The target was Ventricular zone expressed PH domain containing 1, from Gnathostomata.

Target sequence: MHHLFGLVLAQKDLSRAGDLFSLEDAEIEGSLSEALEQIRIISSSADYQTNDNDQAVVEICITRITTAIRETATIEKHGKALVALWESCLEHNLKPSGKDEDTPHAKIASDIMSCILQNYNRPPIMALAVPVAVKFLQRGNKELCRNMSSYLSLAAIAKADLLADHTDTIVKSVLQGMKALRFWI

Starting minibinder sequence: EVRRKGNILEARRGKYTFEIDSKNGVIFAFENYRMLVALMVSLSGRIELFMEIRRVSKEQLEEIKRKAKEIIDEYFGYDEFVEKLRRHFQ

A model of the two together, with the target as the first chain:
Amino acid sequence: MHHLFGLVLAQKDLSRAGDLFSLEDAEIEGSLSEALEQIRIISSSADYQTNDNDQAVVEICITRITTAIRETATIEKHGKALVALWESCLEHNLKPSGKDEDTPHAKIASDIMSCILQNYNRPPIMALAVPVAVKFLQRGNKELCRNMSSYLSLAAIAKADLLADHTDTIVKSVLQGMKALRFWI
Amino acid sequence: EVRRKGNILEARRGKYTFEIDSKNGVIFAFENYRMLVALMVSLSGRIELFMEIRRVSKEQLEEIKRKAKEIIDEYFGYDEFVEKLRRHFQ
Repeated sequence: MHHLFGLVLAQKDLSRAGDLFSLEDAEIEGSLSEALEQIRIISSSADYQTNDNDQAVVEICITRITTAIRETATIEKHGKALVALWESCLEHNLKPSGKDEDTPHAKIASDIMSCILQNYNRPPIMALAVPVAVKFLQRGNKELCRNMSSYLSLAAIAKADLLADHTDTIVKSVLQGMKALRFWI
Repeated sequence: EVRRKGNILEARRGKYTFEIDSKNGVIFAFENYRMLVALMVSLSGRIELFMEIRRVSKEQLEEIKRKAKEIIDEYFGYDEFVEKLRRHFQ
């Protein structure tokens, strides 16, 4: 892993996390899967929900990672680690306490989803993402469920065959809504 | 400033960065490297909210839609953009 990236994640060093944006995307690209795995470990710790420092470090690091994936066009290389982190959020609280404030793990899930969404038309990423999106549709909060319906609708336009492996009537209903949007709205 | 990568047009307007997929009519709007919303250009020519990643006010959403439309019009011509979508999806 790139030394500065490794330092920031190993020490949860908020004061240096912003320095990651002074690095070139190509310089850190080889580190992104390992960094995503370290974030999965950090965000799975028992105190993460109340650890404001670690949450801030994770948010900056995810932003740096998703930016680098976007600029280097390397999501296929990092897709497994990305989707593993995304899926791990389902093991934690995703439901706000009624204040409309996202939980820490819901924020991670939304940040990872935006990266996956930008690549909605790349079949290798879609194959990894669709099964997890179906889980979010069933087990997410209200906003995540709505966003997963939208993502699955986009995926249906790009590669309907992947959705055919899922017999969930909710998925089929989303496909019908997306076809209506494209042809009549 | 503007950057092209295949069917994706990237443009900055103030605090927002836009990525516009001209083939599929999908628009992503970012602030500070983080996605706020995804918009879609319907075949009727309207820009609709498709996905809200981060909460935005009604006023902010209308600003984002307006700026997205201005970018599309500047670089593609809005009516031409919508007509190409209609042909692609018929």

All structures and binding changes described here were computational predictions, and none was measured.

## Variant 1: F28I

Under F28I, predicted binding was much worse than for the starting design. On the binder's fourth strand, F28 had packed against target L117 and Q118, which isoleucine only grazed. Binder E19 also lost its salt bridge to target R70. The shorter, branched side chain probably could not cover this helical surface as the ring had.

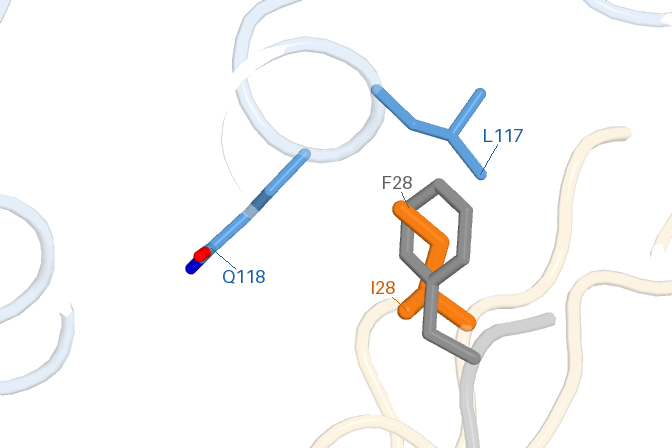
F28I beside target L117 and Q118, with the old side chain gray, the new one orange and target residues blue. Only one of the repeated predictions is pictured each time, with dashes for its possible hydrogen bonds; a bond that most other predictions lack is treated as absent in the text.

## Variant 2: F50M

F50M made little difference to predicted binding, and the starting design remained the best so far. On the binder's sixth strand, methionine kept the backbone hydrogen bond to target S150 and the packing against L154, though it no longer packed on S150. A flexible hydrophobic side chain appeared to be an adequate replacement for the ring.

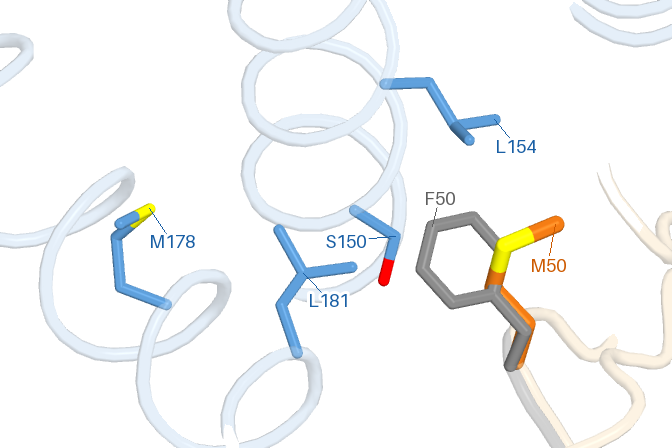
F50M with target S150, L154, M178 and L181.

## Variant 3: R34A

R34A was strongly unfavorable for predicted binding. From the binder's fifth strand, R34 had lain against target E59 and T63 and formed salt bridges with E59 and D111. The alanine variant could not be placed reliably on the target, suggesting that arginine's reach and positive charge helped anchor the binder between these acidic residues.

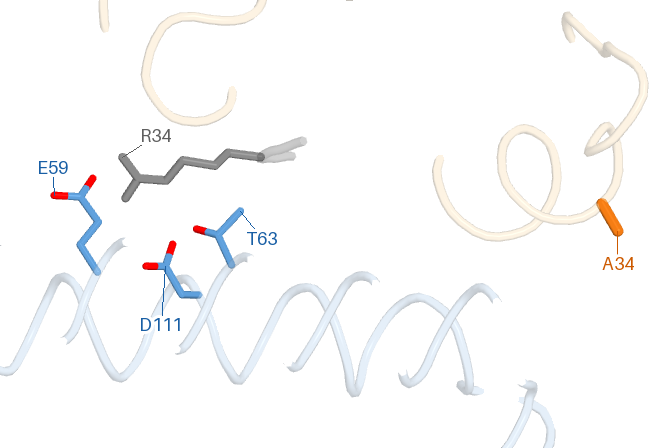
R34A, laid onto the earlier design's pose, with target E59, T63 and D111.

## Variant 4: F89V

Under F89V, computed binding was essentially unaffected, and the substitution was not kept. F89, in the binder's second helix, had rested on target I157 and R182, whereas valine met F183. Binder V26 also gained contact with target Y120. The new packing may have offset the old, or this position may have contributed little.

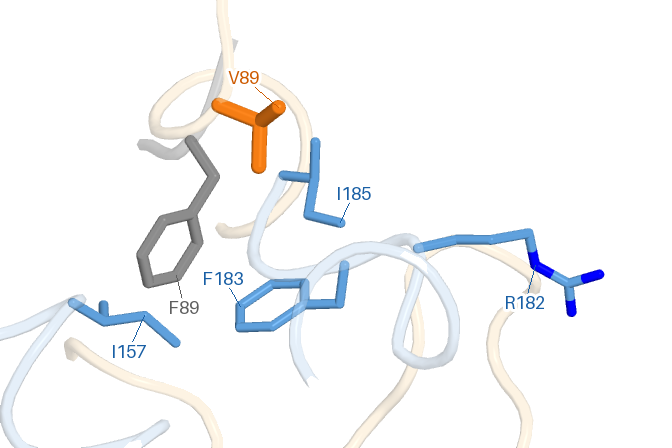
F89V with target I157, R182, F183 and I185.

## Variant 5: R54L

R54L was predicted to impair binding. R54, in a binder loop, had formed a salt bridge with target D111, while leucine found no stable partner. A hydrocarbon side chain cannot pair with a carboxylate, which likely accounted for the decline.

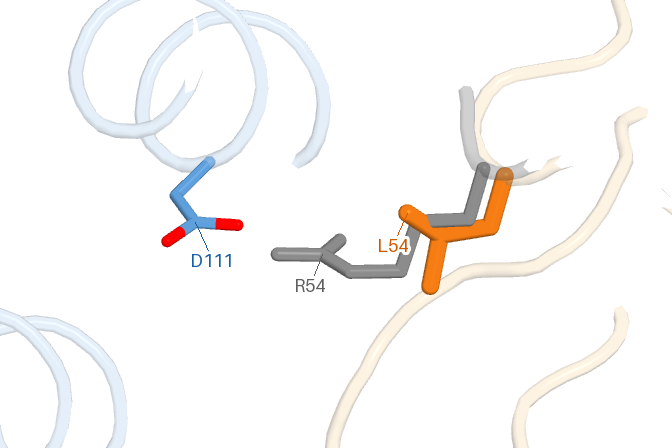
R54L near target D111.

## Variant 6: M51E

M51E was about neutral for predicted binding and was not carried forward. On the binder's sixth strand, M51 had packed among target M113, L117, N147, S150 and Y151. Glutamate instead lay against R146 and S150, forming a salt bridge with the former and a hydrogen bond with the latter. These polar contacts may have compensated for the lost packing, although several other contacts shifted too.

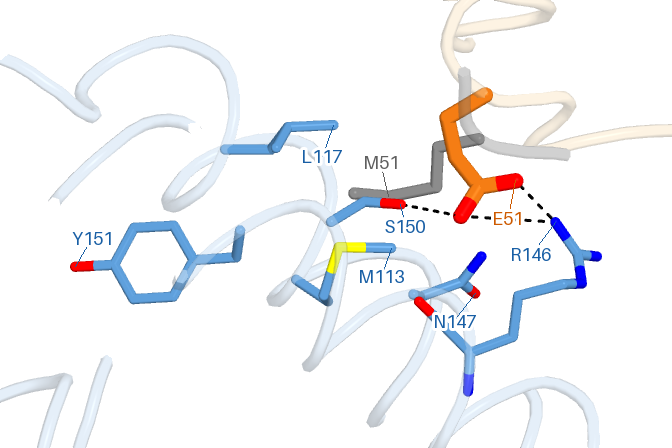
M51E with target M113, L117, R146, N147, S150 and Y151.

## Variant 7: R54T

Under R54T, modelled binding was worse. The binder loop again lost its salt bridge to target D111, and threonine made no lasting contact. Being polar was apparently insufficient for a side chain so short and uncharged.

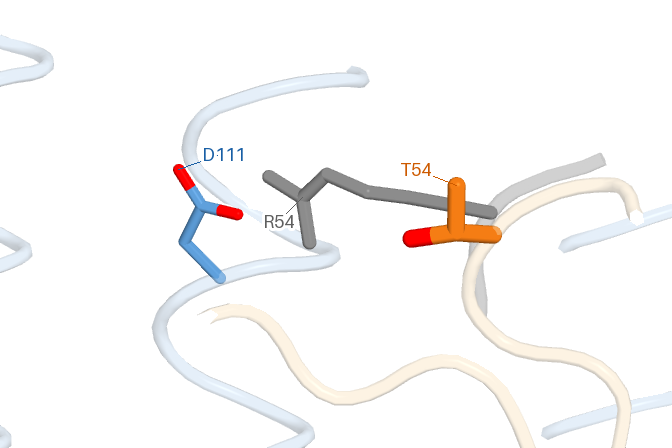
R54T near target D111.

## Variant 8: R54Q

R54Q was expected to weaken binding. Glutamine only brushed target D111, and a new hydrogen bond from binder R55 to the backbone of target D100 did not make up the difference. With leucine, threonine and glutamine all falling short, the missing positive charge was the likeliest common cause.

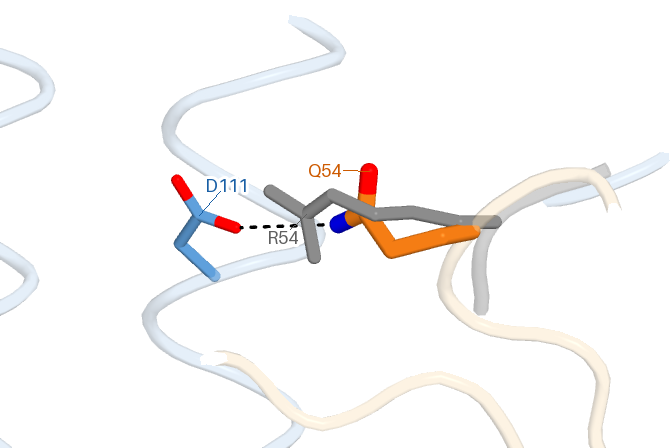
R54Q near target D111.

## Variant 9: F50G

F50G was unfavorable for computed binding. Glycine preserved the backbone hydrogen bond to target S150 but lost the packing on S150 and L154, and neighboring binder M51 lost contact with target M113. Since methionine had been tolerated, the position seemed to need hydrophobic bulk against L154, aromatic or otherwise. Glycine may also have loosened the strand.

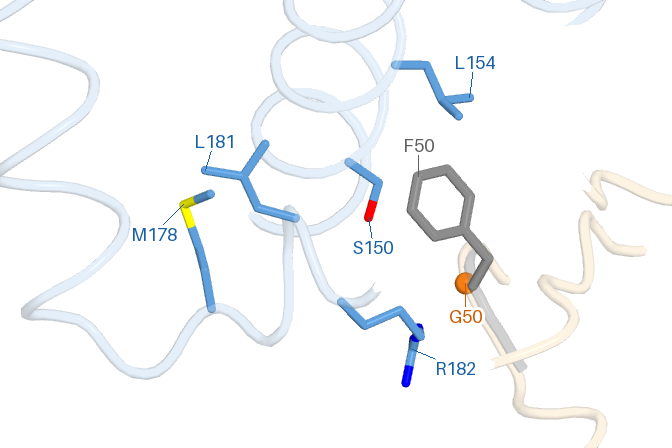
F50G with target S150, L154, M178, L181 and R182.

## Variant 10: Y33N

Under Y33N, binding was predicted to be worse. The binder's loop tyrosine had packed against target F21 and T67. Asparagine retained T67 and added a hydrogen bond to R70, but lost F21, and some binder contacts with target R182 and Y151 disappeared too. The new hydrogen bond was probably a poor exchange for packing between aromatic rings.

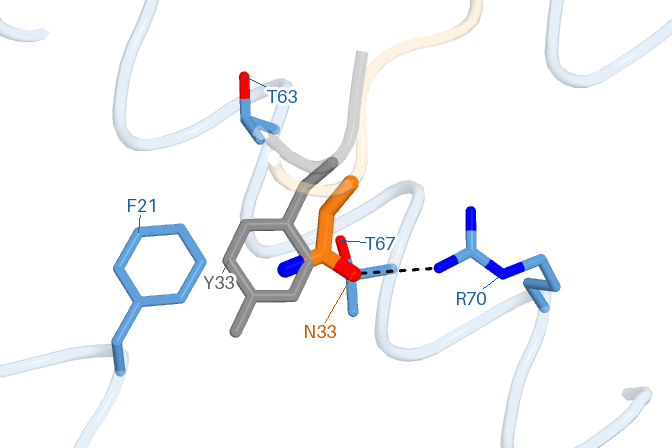
Y33N with target F21, T63, T67 and R70.

## Variant 11: S42L

S42L severely impaired modelled binding. S42, on the binder's fifth strand, had made no consistent contact with the target, yet the leucine variant had no reliable bound arrangement. The contacts did not explain this, although the larger side chain might have crowded the fold or the interface.

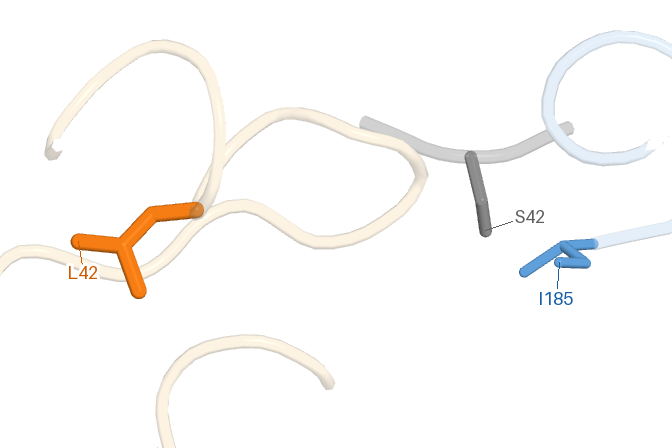
S42L, laid onto the earlier design's pose, near target I185.

## Variant 12: R55D

R55D was unfavorable for predicted binding, leaving the starting design still the best so far. The binder's loop arginine had only skimmed target D100, while aspartate sat close to target E143. Repulsion was a plausible cause, though not a certain one, because a similar close approach between binder E52 and E143 disappeared.

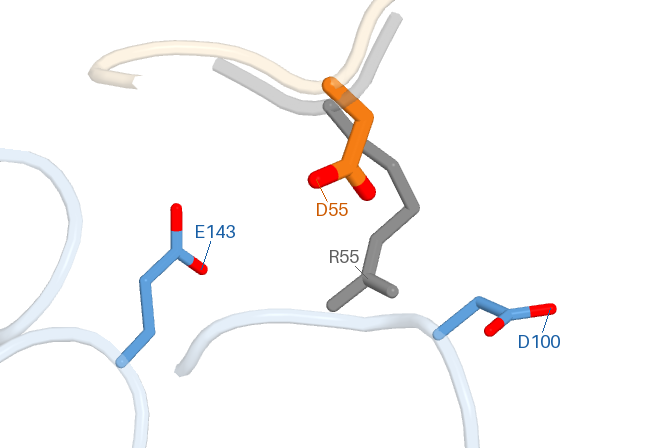
R55D with target D100 and E143.

## Variant 13: T17F

Under T17F, predicted binding was better, and this variant became the best design so far. Threonine on the binder's third strand had made no persistent target contact. Phenylalanine just reached target R70, while binder E19 lost its salt bridge to that residue. An aromatic ring can pair favorably with arginine, but so light a contact did not clearly explain the gain.

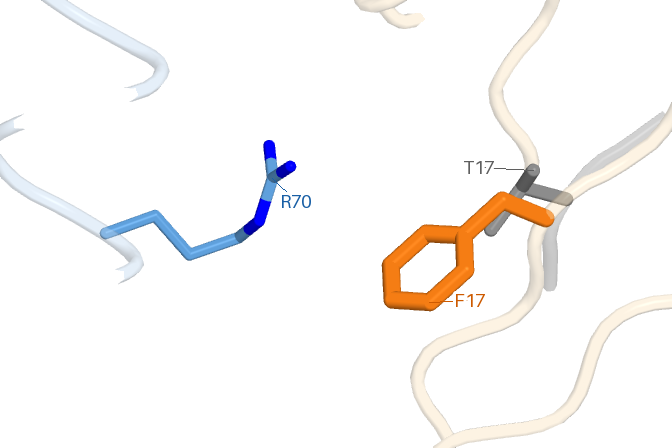
T17F near target R70.

## Variant 14: N24F

N24F, added to the T17F design, was predicted to improve binding and was carried forward. The binder's loop asparagine had hydrogen bonded to target Y120 and, through a backbone contact, to R182. Phenylalanine replaced these bonds with packing against Y120, I157, A158 and D161, and binder V26 settled against target L154. This largely nonpolar patch appeared better suited to a broad ring than to a small amide.

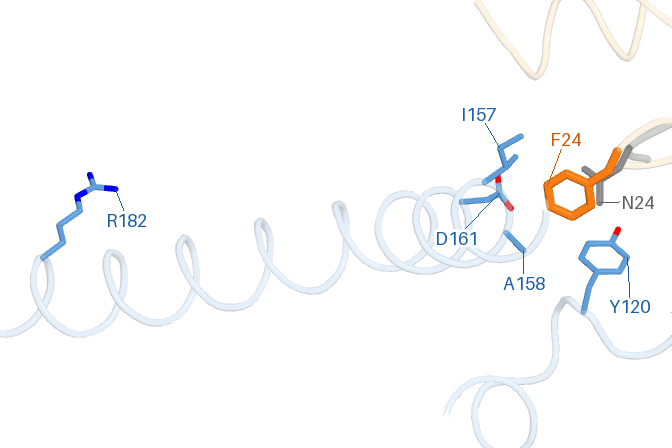
N24F with target Y120, I157, A158, D161 and R182.

## Variant 15: M40K

M40K was roughly neutral for modelled binding relative to T17F+N24F, which remained the best design so far. Methionine on the binder's fifth strand had been only in glancing contact with target L154, and lysine had no regular partner. Binder R34 gained a hydrogen bond to target T63. Position 40 seemed peripheral in this design.

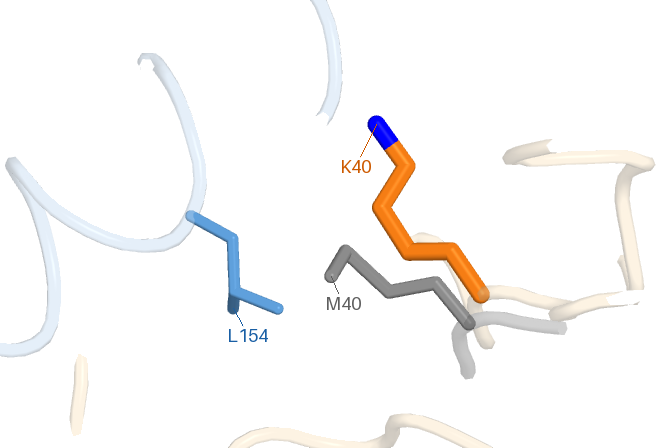
M40K near target L154.

## Variant 16: F30Y

Under F30Y, binding was predicted to be about the same, and the substitution was not kept. On the binder's fourth strand, the ring exchanged packing on target Q118 for packing on R70. Binder E19 gained packing against both, while binder M35 lost Q118. The added hydroxyl seemed to redistribute contacts without a net benefit.

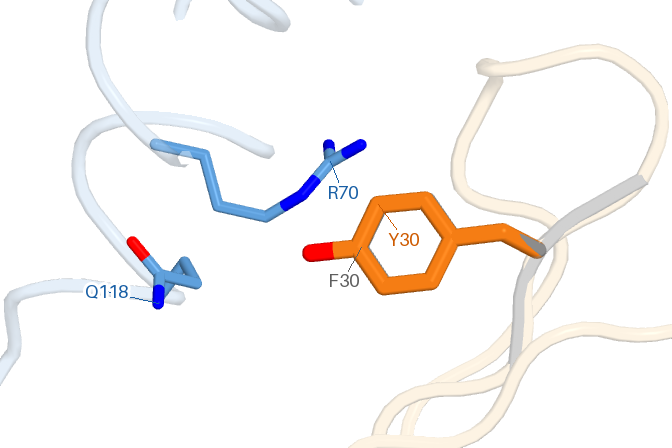
F30Y with target R70 and Q118.

## Variant 17: I53F

I53F impaired computed binding. The binder's loop isoleucine had lightly touched target S110, E143 and N147. Phenylalanine packed against M113, S114 and L117 and gained a backbone hydrogen bond to S110, so the new contacts did not account for the decline. The ring may have strained the loop or crowded a surface already served by binder M35 and M51.

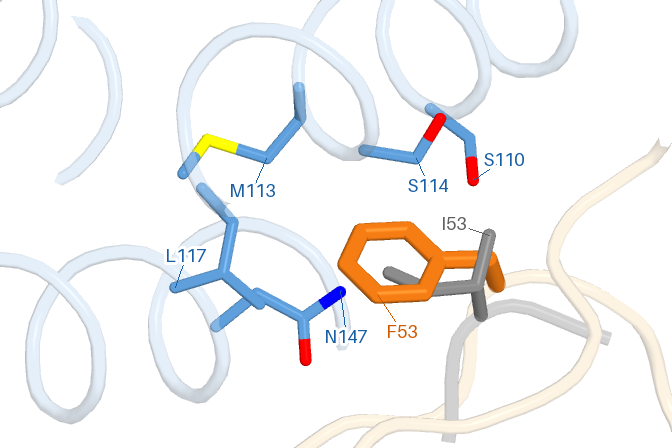
I53F with target S110, M113, S114, L117 and N147.

## The final design

The best design overall was T17F+N24F, with a confidently modelled interface and much better predicted binding than the starting design.

Final sequence: EVRRKGNILEARRGKYFFEIDSKFGVIFAFENYRMLVALMVSLSGRIELFMEIRRVSKEQLEEIKRKAKEIIDEYFGYDEFVEKLRRHFQ

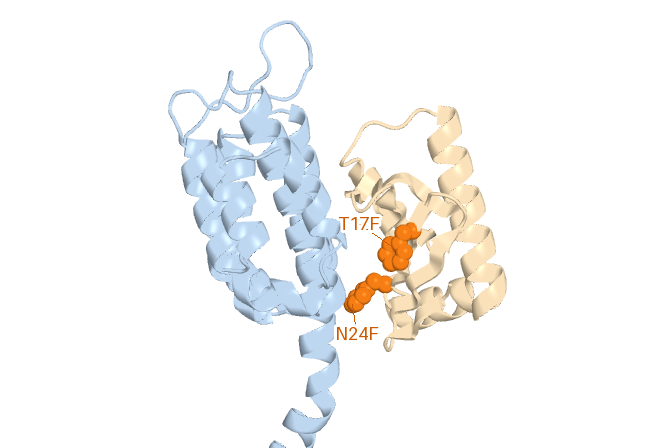
The whole final complex, with the target pale blue, the binder pale orange and the side chains changed by T17F+N24F as orange spheres.

## What the predictions favored

The predictions favored large nonpolar side chains against the target's mostly helical face. Binder F24 covered the patch around target Y120, I157 and A158, F28 lay on L117 and Q118, and Y33 met F21 and T67. Binder position 50 accepted phenylalanine or methionine against target L154. Phenylalanine was also preferred to threonine at binder position 17, for unclear reasons.

The target's acidic residues called for long, positive side chains. In the final design, binder R34 paired with target E59, and binder R54 with target D111. Binder positions 30, 40, 51 and 89 each tolerated the one replacement tried.

The changes to avoid, by these predictions, were shrinking binder F28 or Y33, stripping the side chain from position 50, removing the charge of R34 or R54, and placing an acid at position 55. Added bulk was not always welcome either, as leucine at binder position 42 and phenylalanine at 53 both lowered predicted binding.